Client: One arginine stands out at this site, the only charged residue in its loop portion, while the helical portion is rich in acidic side chains. The target is the chaperone modulatory protein CbpM from Betaproteobacteria, and the binder is an antibody Fv.

Target sequence: MSEHEIKTQFTLEELARLCAVEQEWVVHHVEEGLLIAAAGEPRFTVTTLVRARRIRQIERDYDAVPELAALVADLLEELDARRSHSR

Starting design: VH: QVQLVQSGAEVKKPGASVKVSCRASGYNFTRMIYSWVRQAPGQGLEWMGWINPQDGSTDYSQKLQGRVTMTTDTSTNTVYMELRTLQSDDTAVYYCARSPIQRDSSSAHADLNVWGQGTTVTVSS VL: DVVMTQSPLSLPVTLGQPASISCRSSQSLVDSYGNNYLNWFQQGPGQSPRRLIYKVSTRSSGVPDRFSGSGSGTDFTLKISRVEAEDVGVYYCMQSLQEPLTFGGGTKVEIK

Modelled complex:
């Protein structure tokens, strides 16, 4: 039944695989404060997975440096929050 | 580029206070917590405490409790450490260092991944 | 407080030869999830410390692979497989399991 469970938390290895990045990419983004991690495994949430995929896509699509990609991700998250409040 | 730049050297007399600044650049200042670590001449490293700029919360080493105050100024991306009632054994190089803020951590699993250049504070009578 | 004890205090080495530094903690550095919070820092002459290794064995970005860390709950080792001139300086272990964060006394590596 583990195949049918909705996974809500991820290890470093799992997050990297789901984002199609090297683990080093994830570690770098955590060290720069661009992704938030727990102290121990599983370190990452679904929210972090969504953010990580968004950052990676922006980095690739626009050849953006990580800080710029993270800034764009921040702004998109703020816009999503405002849409939720004005429903 | 990511960096922490500290204020210049200070010479103080016993009983005075010193306030050292540490300015961050190249990243979002509020994504990190900031530790201060000092090193007396020819000695090892001693952790002094940290501050979280998101809520201003602090934790200081018990040895320095009551004599140290850490503050931030988010408008200038700067952390301050003030040490009061200086004694000669407070002569040291004072470093700031950053660590990313962690989810659900109840203790400082600080990694101190970037350090400032250090500020020499000399306390002499 | 967790006491961190390093040995040796001074380590003269010949260029190109291996070096090994020991660190012991007064208590286990392992949390309930199995993470081990032992870190290594390097401080070159007149320089700020820099992090070399965290969580016992994970190298920081930009750290050459000649540096390796190993160990268990209380006994830890930093190895330099082939010492280079730029490796001179003082090496510190640090525990980050609990406050206060505590450092070892340091090991001075120098070329003999």
């Amino acid at each position: 039944m583990s195949e049918h469970e909705i996974k809500t938390q991820f290890t470093l290895e799992e997050l990297a695989r789901l984002c199609a990045v090297e683990q080093e990419w994830v570690v770098h983004h955590v060290e720069e404060g661009l992704l938030i991690a727990a102290a121990g495994e599983p370190r990452f949430t679904v929210t972090t997975l969504v953010r990580a995929r968004r950052i990676r896509q922006i980095e690739r699509d626009y050849d953006a440096v990580p800080e710029l990609a993270a800034l764009v991700a921040d702004l998109l998250e703020e816009l999503d929050a405002r849409r939720s409040h004005s429903r | 580029q990511v960096q922490l730049v500290q204020s210049g050297a200070e010479v103080k007399k016993p009983g005075a206070s010193v306030k050292v600044s540490c300015r961050a650049s190249g990243y979002n200042f509020t994504r990190m917590i900031y530790s201060w670590v000092r090193q007396a001449p020819g000695q090892g490293l001693e952790w002094m405490g940290w501050i979280n700029p998101q809520d201003g919360s602090t934790d200081y080493s018990q040895k320095l409790q009551g004599r140290v105050t850490m503050t931030t100024d988010t408008s200038t991306n700067t952390v301050y450490m003030e040490l009061r009632t200086l004694q000669s054994d407070d002569t040291a190089v004072y470093y700031c260092a950053r660590s990313p803020i962690q989810r659900d951590s109840s203790s400082a699993h600080a990694d101190l991944n970037v350090w400032g250049q250090g500020t020499t504070v000399t306390v002499s009578s | 407080d967790v006491v961190m004890t390093q040995s040796p205090l001074s380590l003269p080495v010949t260029l190109g030869q291996p070096a090994s530094i020991s660190c012991r903690s007064s208590q286990s550095l392992v949390d309930s999830y199995g993470n081990n919070y032992l870190n290594w820092f390097q401080q070159g002459p007149g320089q700020s410390p820099r992090r070399l290794i965290y969580k016992v064995s994970t190298r920081s970005s930009g750290v050459p692979d000649r540096f390796s860390g190993s160990g268990s709950g209380t006994d830890f080792t930093l190895k330099i497989s082939r010492v280079e001139a730029e490796d001179v300086g003082v090496y510190y272990c640090m525990q980050s399991l609990q406050e206060p964060l505590t450092f070892g006394g340091g090991t001075k590596v120098e070329i003999k």

Consultant: Everything said here about structures and binding comes from computation, not experiment. Numbering runs sequentially along each chain, which makes your arginine target R43. At the start, heavy R31 forms salt bridges with target E67 and D74, heavy R98 with target E32, and light R51 with target E31. Heavy Q102 and R103, in CDR-H3, hydrogen-bond to the backbone of the target loop carrying R43.

Client: Is there any binding benefit from heavy R31P with heavy R103L?

Consultant: None; the pair is a large predicted liability. Proline cannot make the salt bridges of heavy R31 in CDR-H1, and leucine lacks the side-chain donor that heavy R103 offers the backbone of target R43. This candidate has no reliable pose, so either loss could be responsible.

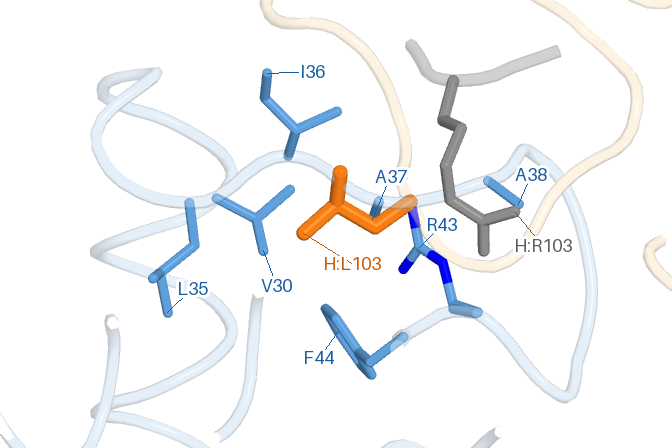
Heavy R103L is overlaid on the earlier pose near target A37, A38 and R43, with the old side chain gray, the new one orange and target residues blue. Throughout, dashed lines are the polar contacts of just the one model drawn; only those that persist from model to model count as bonds in the text.

Client: Do heavy M32N, heavy P100T and light K55V help or hurt?

Consultant: They hurt predicted binding badly. Originally, heavy M32 rests against target E32, heavy P100 against target V30 and E31, and light K55 hydrogen-bonds to the backbone of target A39. Making two packing residues polar while removing a donor may be too much, though the new contacts are uncertain.

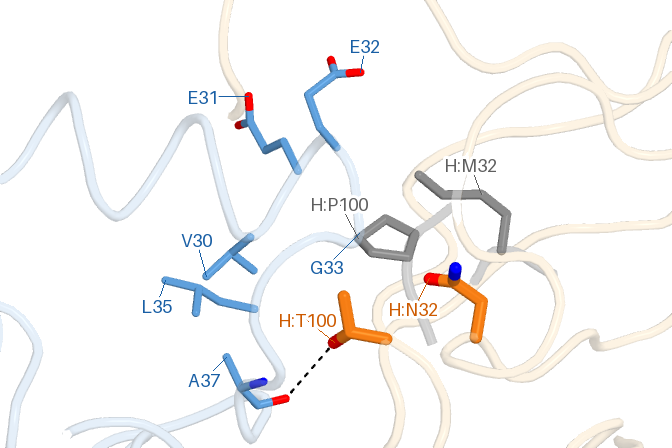
Heavy P100T and M32N are shown with target V30, E31 and E32.

Client: Is the candidate with heavy R31K, heavy R98M and light Y54W a stronger or weaker binder than the start?

Consultant: Much weaker in the prediction, with no dependable placement. Lysine keeps the charge at heavy 31, but methionine cannot replace heavy R98's salt bridge to target E32, and tryptophan lacks the hydroxyl that light Y54, in the framework, offers target E31. Those neighboring glutamates plausibly need their polar partners.

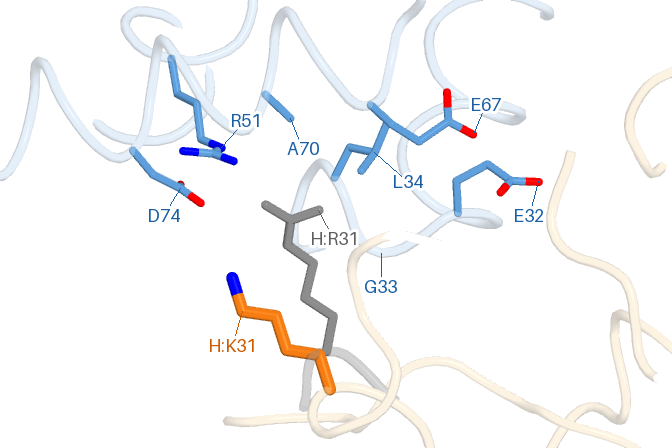
Heavy R31K is shown with target R51, E67 and D74.

Client: What do heavy T58S and Q102E do to affinity?

Consultant: They raise predicted affinity, and both carry forward. Heavy Q102 hydrogen-bonds to the backbone of target A39; glutamate gives up that bond, stays against A39 and gains a salt bridge to target R43. Heavy 58, in CDR-H2, has no lasting contact either way. The charge pairing is a plausible explanation, but neither replacement is tested alone.

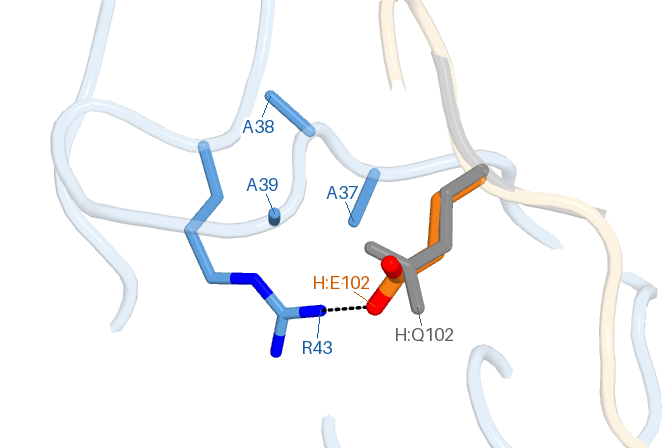
Heavy Q102E is shown with target A39 and R43.

Client: Does binding gain anything from heavy R31G, R98N and I101R?

Consultant: No, it is predicted to suffer greatly. Heavy 31 and 98 lose their salt bridges to target E67, D74 and E32, and heavy E102 loses its bridge too. Arginine at heavy 101 only grazes the target, as isoleucine does. New contacts elsewhere, including heavy Y27 against target L71, apparently cannot compensate.

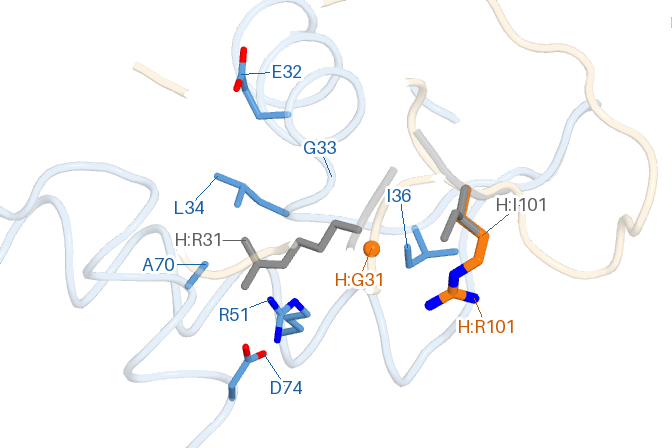
Heavy R31G and I101R are shown with target G33, I36 and D74.

Client: Do heavy M32L and R103E help or hurt?

Consultant: They hurt modelled binding. Leucine at heavy 32 only brushes target E32, where methionine sits snugly. Glutamate at heavy 103 keeps the backbone bond to target A37 and adds one to A39, but loses arginine's contacts with target A38, T45 and the R43 backbone. Either replacement could account for the decline.

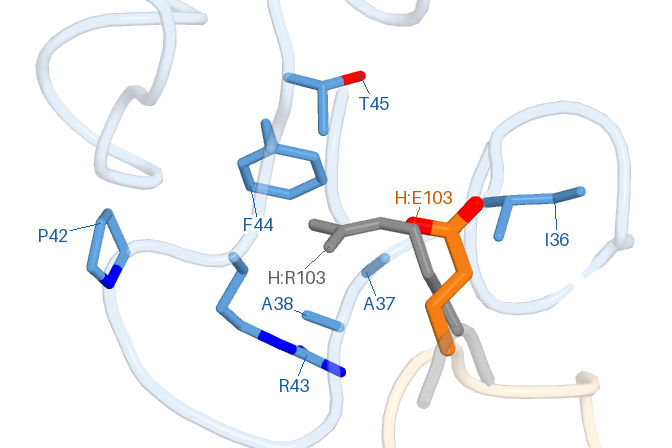
Heavy R103E is shown with target A37, R43 and T45.

Client: With heavy R31S and light N35D, is the binder stronger or weaker than the best design so far?

Consultant: Far weaker, as computed, and its pose is unresolved. Serine cannot form salt bridges to target E67 and D74. Light N35, in CDR-L1, lies against target G40, which offers an aspartate no countercharge. Both changes may contribute.

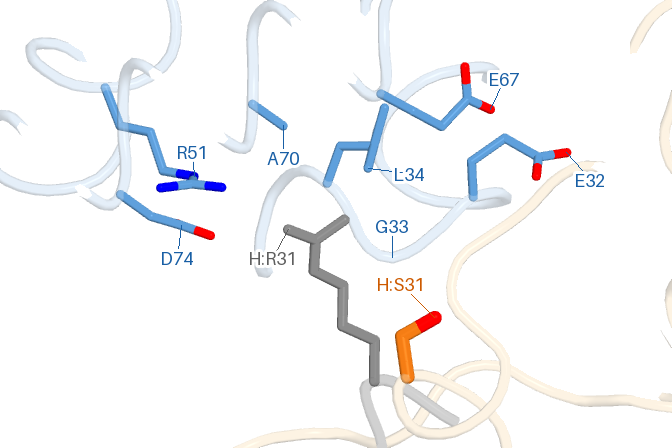
Heavy R31S is shown with target G33, E67 and D74.

Client: How do heavy R31G, heavy E102M and light Y37A affect affinity?

Consultant: They sharply reduce predicted affinity. They remove the charges that pair with target E67, D74 and R43, along with the light-chain ring lying against target A39. With no trustworthy pose, I cannot divide the damage among them.

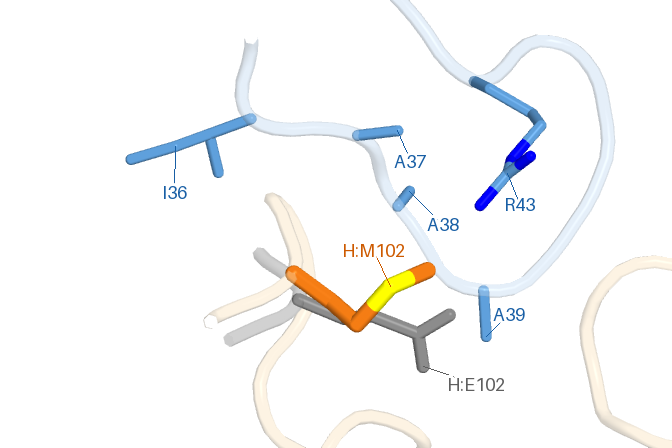
Heavy E102M is overlaid on the earlier pose near target A39 and R43.

Client: Any binding benefit from heavy M32L, I101P and A110L?

Consultant: Yes, a predicted benefit, and all three join the best design so far. Their own contacts explain little: heavy 32 still rests on target E32, heavy 101 only skims the loop around target I36, and heavy 110 has no stable contact. Elsewhere, heavy N28 gains hydrogen bonds to the side chain and backbone of target E32, and heavy Y27 settles against target E67. Proline may stiffen CDR-H3 in a useful shape, but that is an inference.

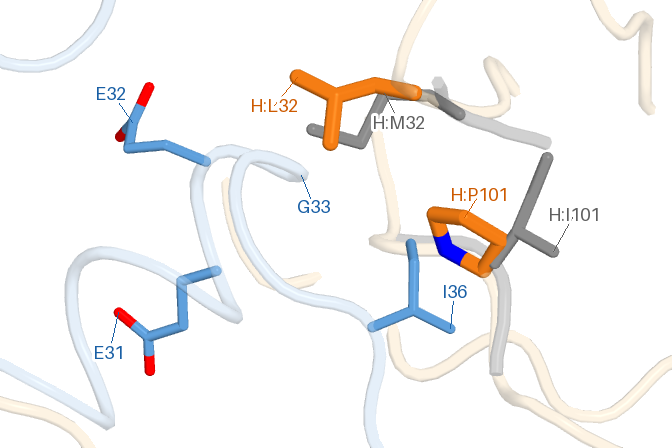
Heavy M32L and I101P are shown with target E32 and I36.

Client: Do heavy N28T, heavy R103E and light T58N help or hurt?

Consultant: They hurt, by the prediction. Threonine at heavy 28 trades both hydrogen bonds to target E32 for packing against E32 and L34. Glutamate at heavy 103 gives up target T45 and the R43 backbone, while light 58 makes no persistent contact either way. The lost hydrogen bonds are likely contributors.

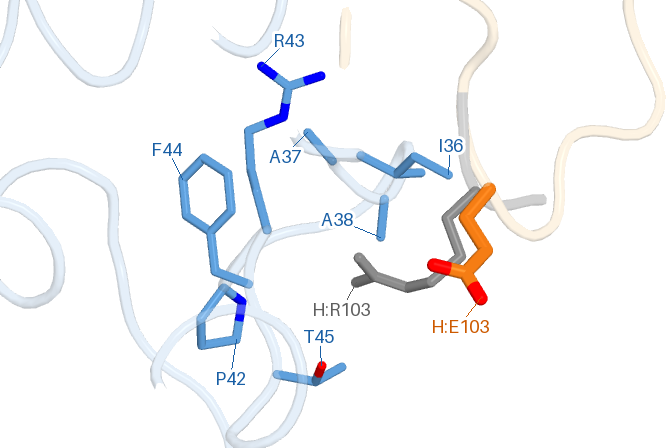
Heavy R103E is shown with target I36, R43 and T45.

Client: Is a candidate with heavy Y27E, P100N and D104T stronger or weaker?

Consultant: Much weaker in the model, which cannot place it reliably. Heavy Y27 lies against target E67, so glutamate there could be repelled. Asparagine removes the proline ring that meets target E31. Heavy D104 has no regular contact to lose, though it might shape CDR-H3.

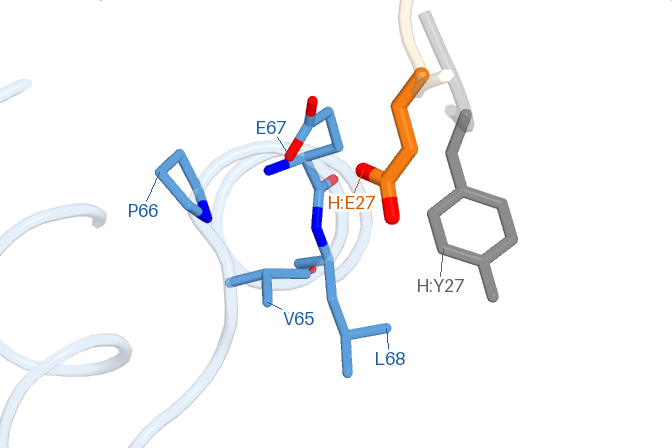
Heavy Y27E is overlaid on the earlier pose near target P66 and E67.

Client: What do heavy N28T, R103E and S107G do to affinity?

Consultant: They reduce expected affinity greatly. Heavy T28 keeps the bond to the backbone of target E32 but not to its side chain, and heavy E103 again loses target T45 and R43. Heavy 107 has no settled contact before or after; glycine might simply loosen the loop.

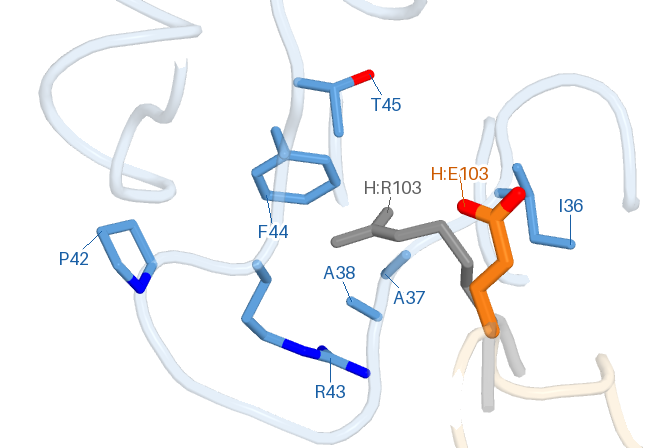
Heavy R103E is shown with target A38, R43 and T45.

Client: Any benefit from just heavy N28T and R103E?

Consultant: None; they are a large predicted liability, so a drop this big does not require the glycine. The same hydrogen bonds disappear, and light N35 and K55 stop packing against target A39. New bonds from heavy Y27 to target E67 and D74 do not appear to offset that.

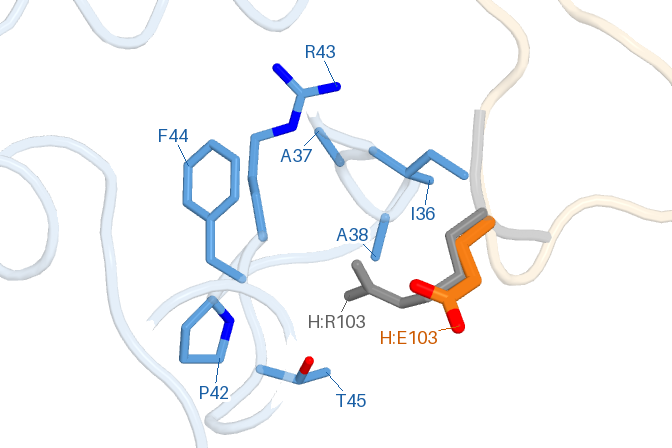
Heavy R103E is shown with target I36, A37 and A38.

Client: Does heavy D55S with heavy R103E help or hurt?

Consultant: It hurts computed binding, even with heavy N28 intact. Heavy 55, in CDR-H2, has no sustained contact in either form, so suspicion falls on heavy 103. Arginine can donate a hydrogen bond to the backbone of target R43 and reach T45, whereas the shorter, negatively charged glutamate does neither.

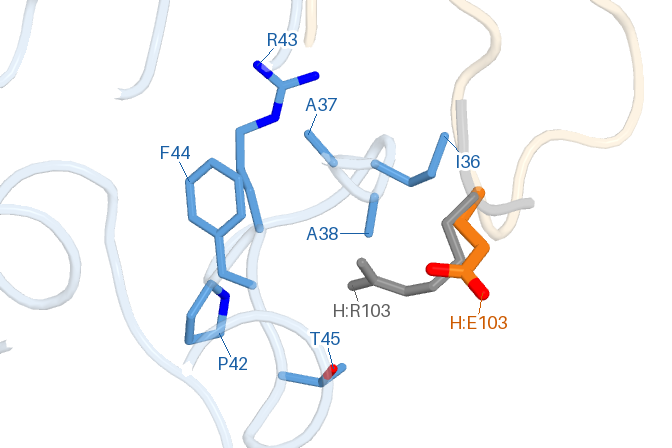
Heavy R103E is shown with target R43, F44 and T45.

Client: Do heavy P101R and light Y37D make a stronger or weaker binder?

Consultant: A weaker one, as predicted. Arginine at heavy 101 merely grazes target I36, as proline does, while aspartate at light 37 loses tyrosine's packing against target A39. Heavy N28 also drops a bond to target E32. Losing the aromatic surface, the proline's rigidity or both could explain it.

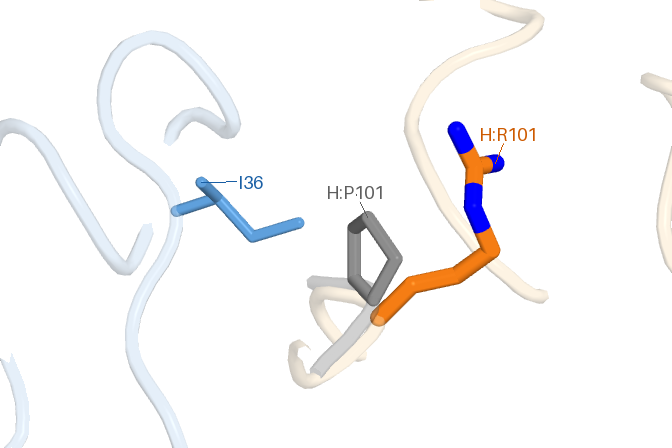
Heavy P101R is shown with target I36.

Client: What happens to affinity with heavy R103E and S106N?

Consultant: Predicted affinity falls. Neither residue at heavy 106 holds a target contact. Heavy E103 gains target I36 and a backbone bond to A39 at the expense of T45 and R43, and light Y33 takes over packing against target A39 from light N35 and K55. That recurring exchange seems a poor one.

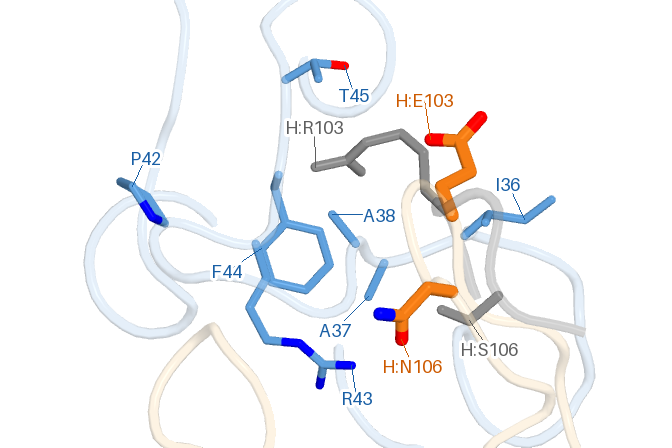
Heavy R103E and S106N are shown with target I36, R43 and T45.

Client: Any binding benefit from heavy R31K, heavy R103F and light S61Y?

Consultant: None; together they are a modelled liability. Lysine keeps the salt bridge to target D74, and tyrosine at light 61 turns a glancing contact into packing against target E24 and H28. Phenylalanine preserves the packing of heavy 103, including target T45, but cannot hydrogen-bond to the R43 backbone. That suggests bulk alone is insufficient there, although three replacements leave the cause open.

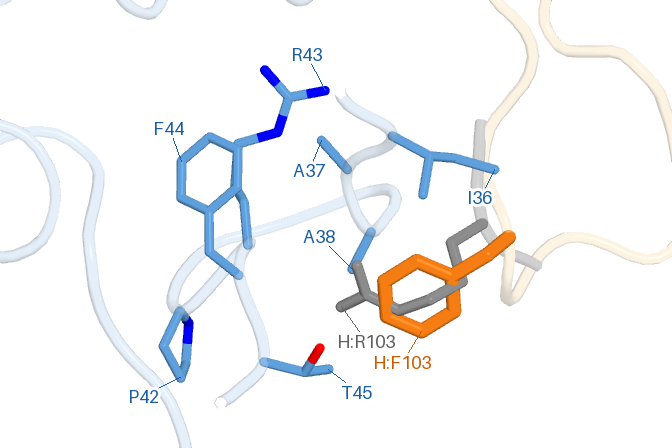
Heavy R103F is shown with target A37, R43 and T45.

Client: Do heavy N28T and D104G help or hurt?

Consultant: They hurt predicted binding, even with heavy R103 retained. Threonine touches target E32 without either of asparagine's hydrogen bonds, and light N35 and K55 lose their packing against target A39. Heavy 104 has no firm contact either way, but glycine's flexibility could share the blame.

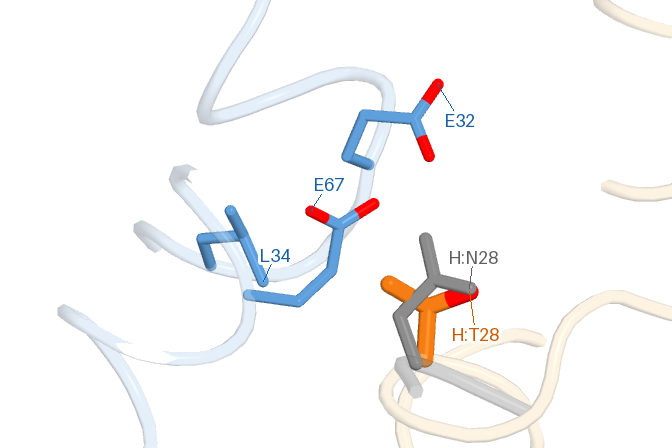
Heavy N28T is shown with target E32 and L34.

Client: Which design comes out best overall?

Consultant: The one carrying heavy T58S and Q102E plus heavy M32L, I101P and A110L, with the light chain unchanged. It is predicted to bind better than the start, with moderate confidence in its interface.

Final design: VH: QVQLVQSGAEVKKPGASVKVSCRASGYNFTRLIYSWVRQAPGQGLEWMGWINPQDGSSDYSQKLQGRVTMTTDTSTNTVYMELRTLQSDDTAVYYCARSPPERDSSSAHLDLNVWGQGTTVTVSS VL: DVVMTQSPLSLPVTLGQPASISCRSSQSLVDSYGNNYLNWFQQGPGQSPRRLIYKVSTRSSGVPDRFSGSGSGTDFTLKISRVEAEDVGVYYCMQSLQEPLTFGGGTKVEIK

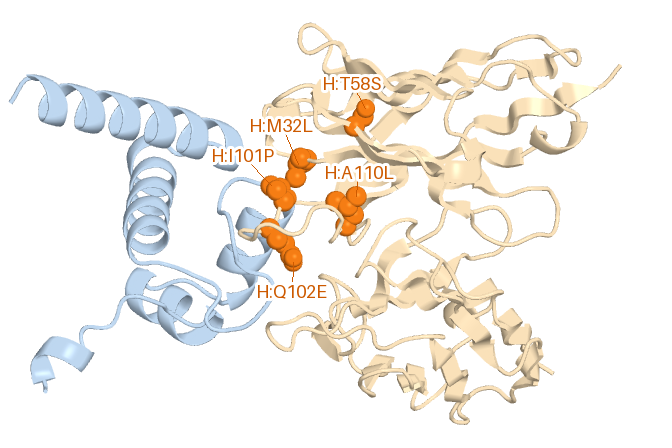
The whole final complex is shown with the target pale blue, the binder pale orange and the side chains that differ from the start as orange spheres.

Client: What does this target want from a binder?

Consultant: The predictions favor positive partners for its acidic helices: heavy R31 for target D74, heavy R98 for target E32 and light R51 for target E31. They also favor asparagine at heavy 28, bonding twice to target E32, with packing from heavy Y27, L32 and P100.

Along the target loop, they favor arginine at heavy 103, which combines long reach with a hydrogen-bond donor, and light N35, Y37 and K55 around target A39. Proline at heavy 101 and glutamate at heavy 102 belong to the improved designs, though the salt bridge to target R43 is absent from the final model.

Because replacements always come in groups, each preference is an inference. Still, every candidate that replaces heavy R31, R98 or R103 fares worse. The predictions favor keeping those arginines and avoiding threonine at heavy 28 and acidic side chains at heavy 27, heavy 103, light 35 and light 37.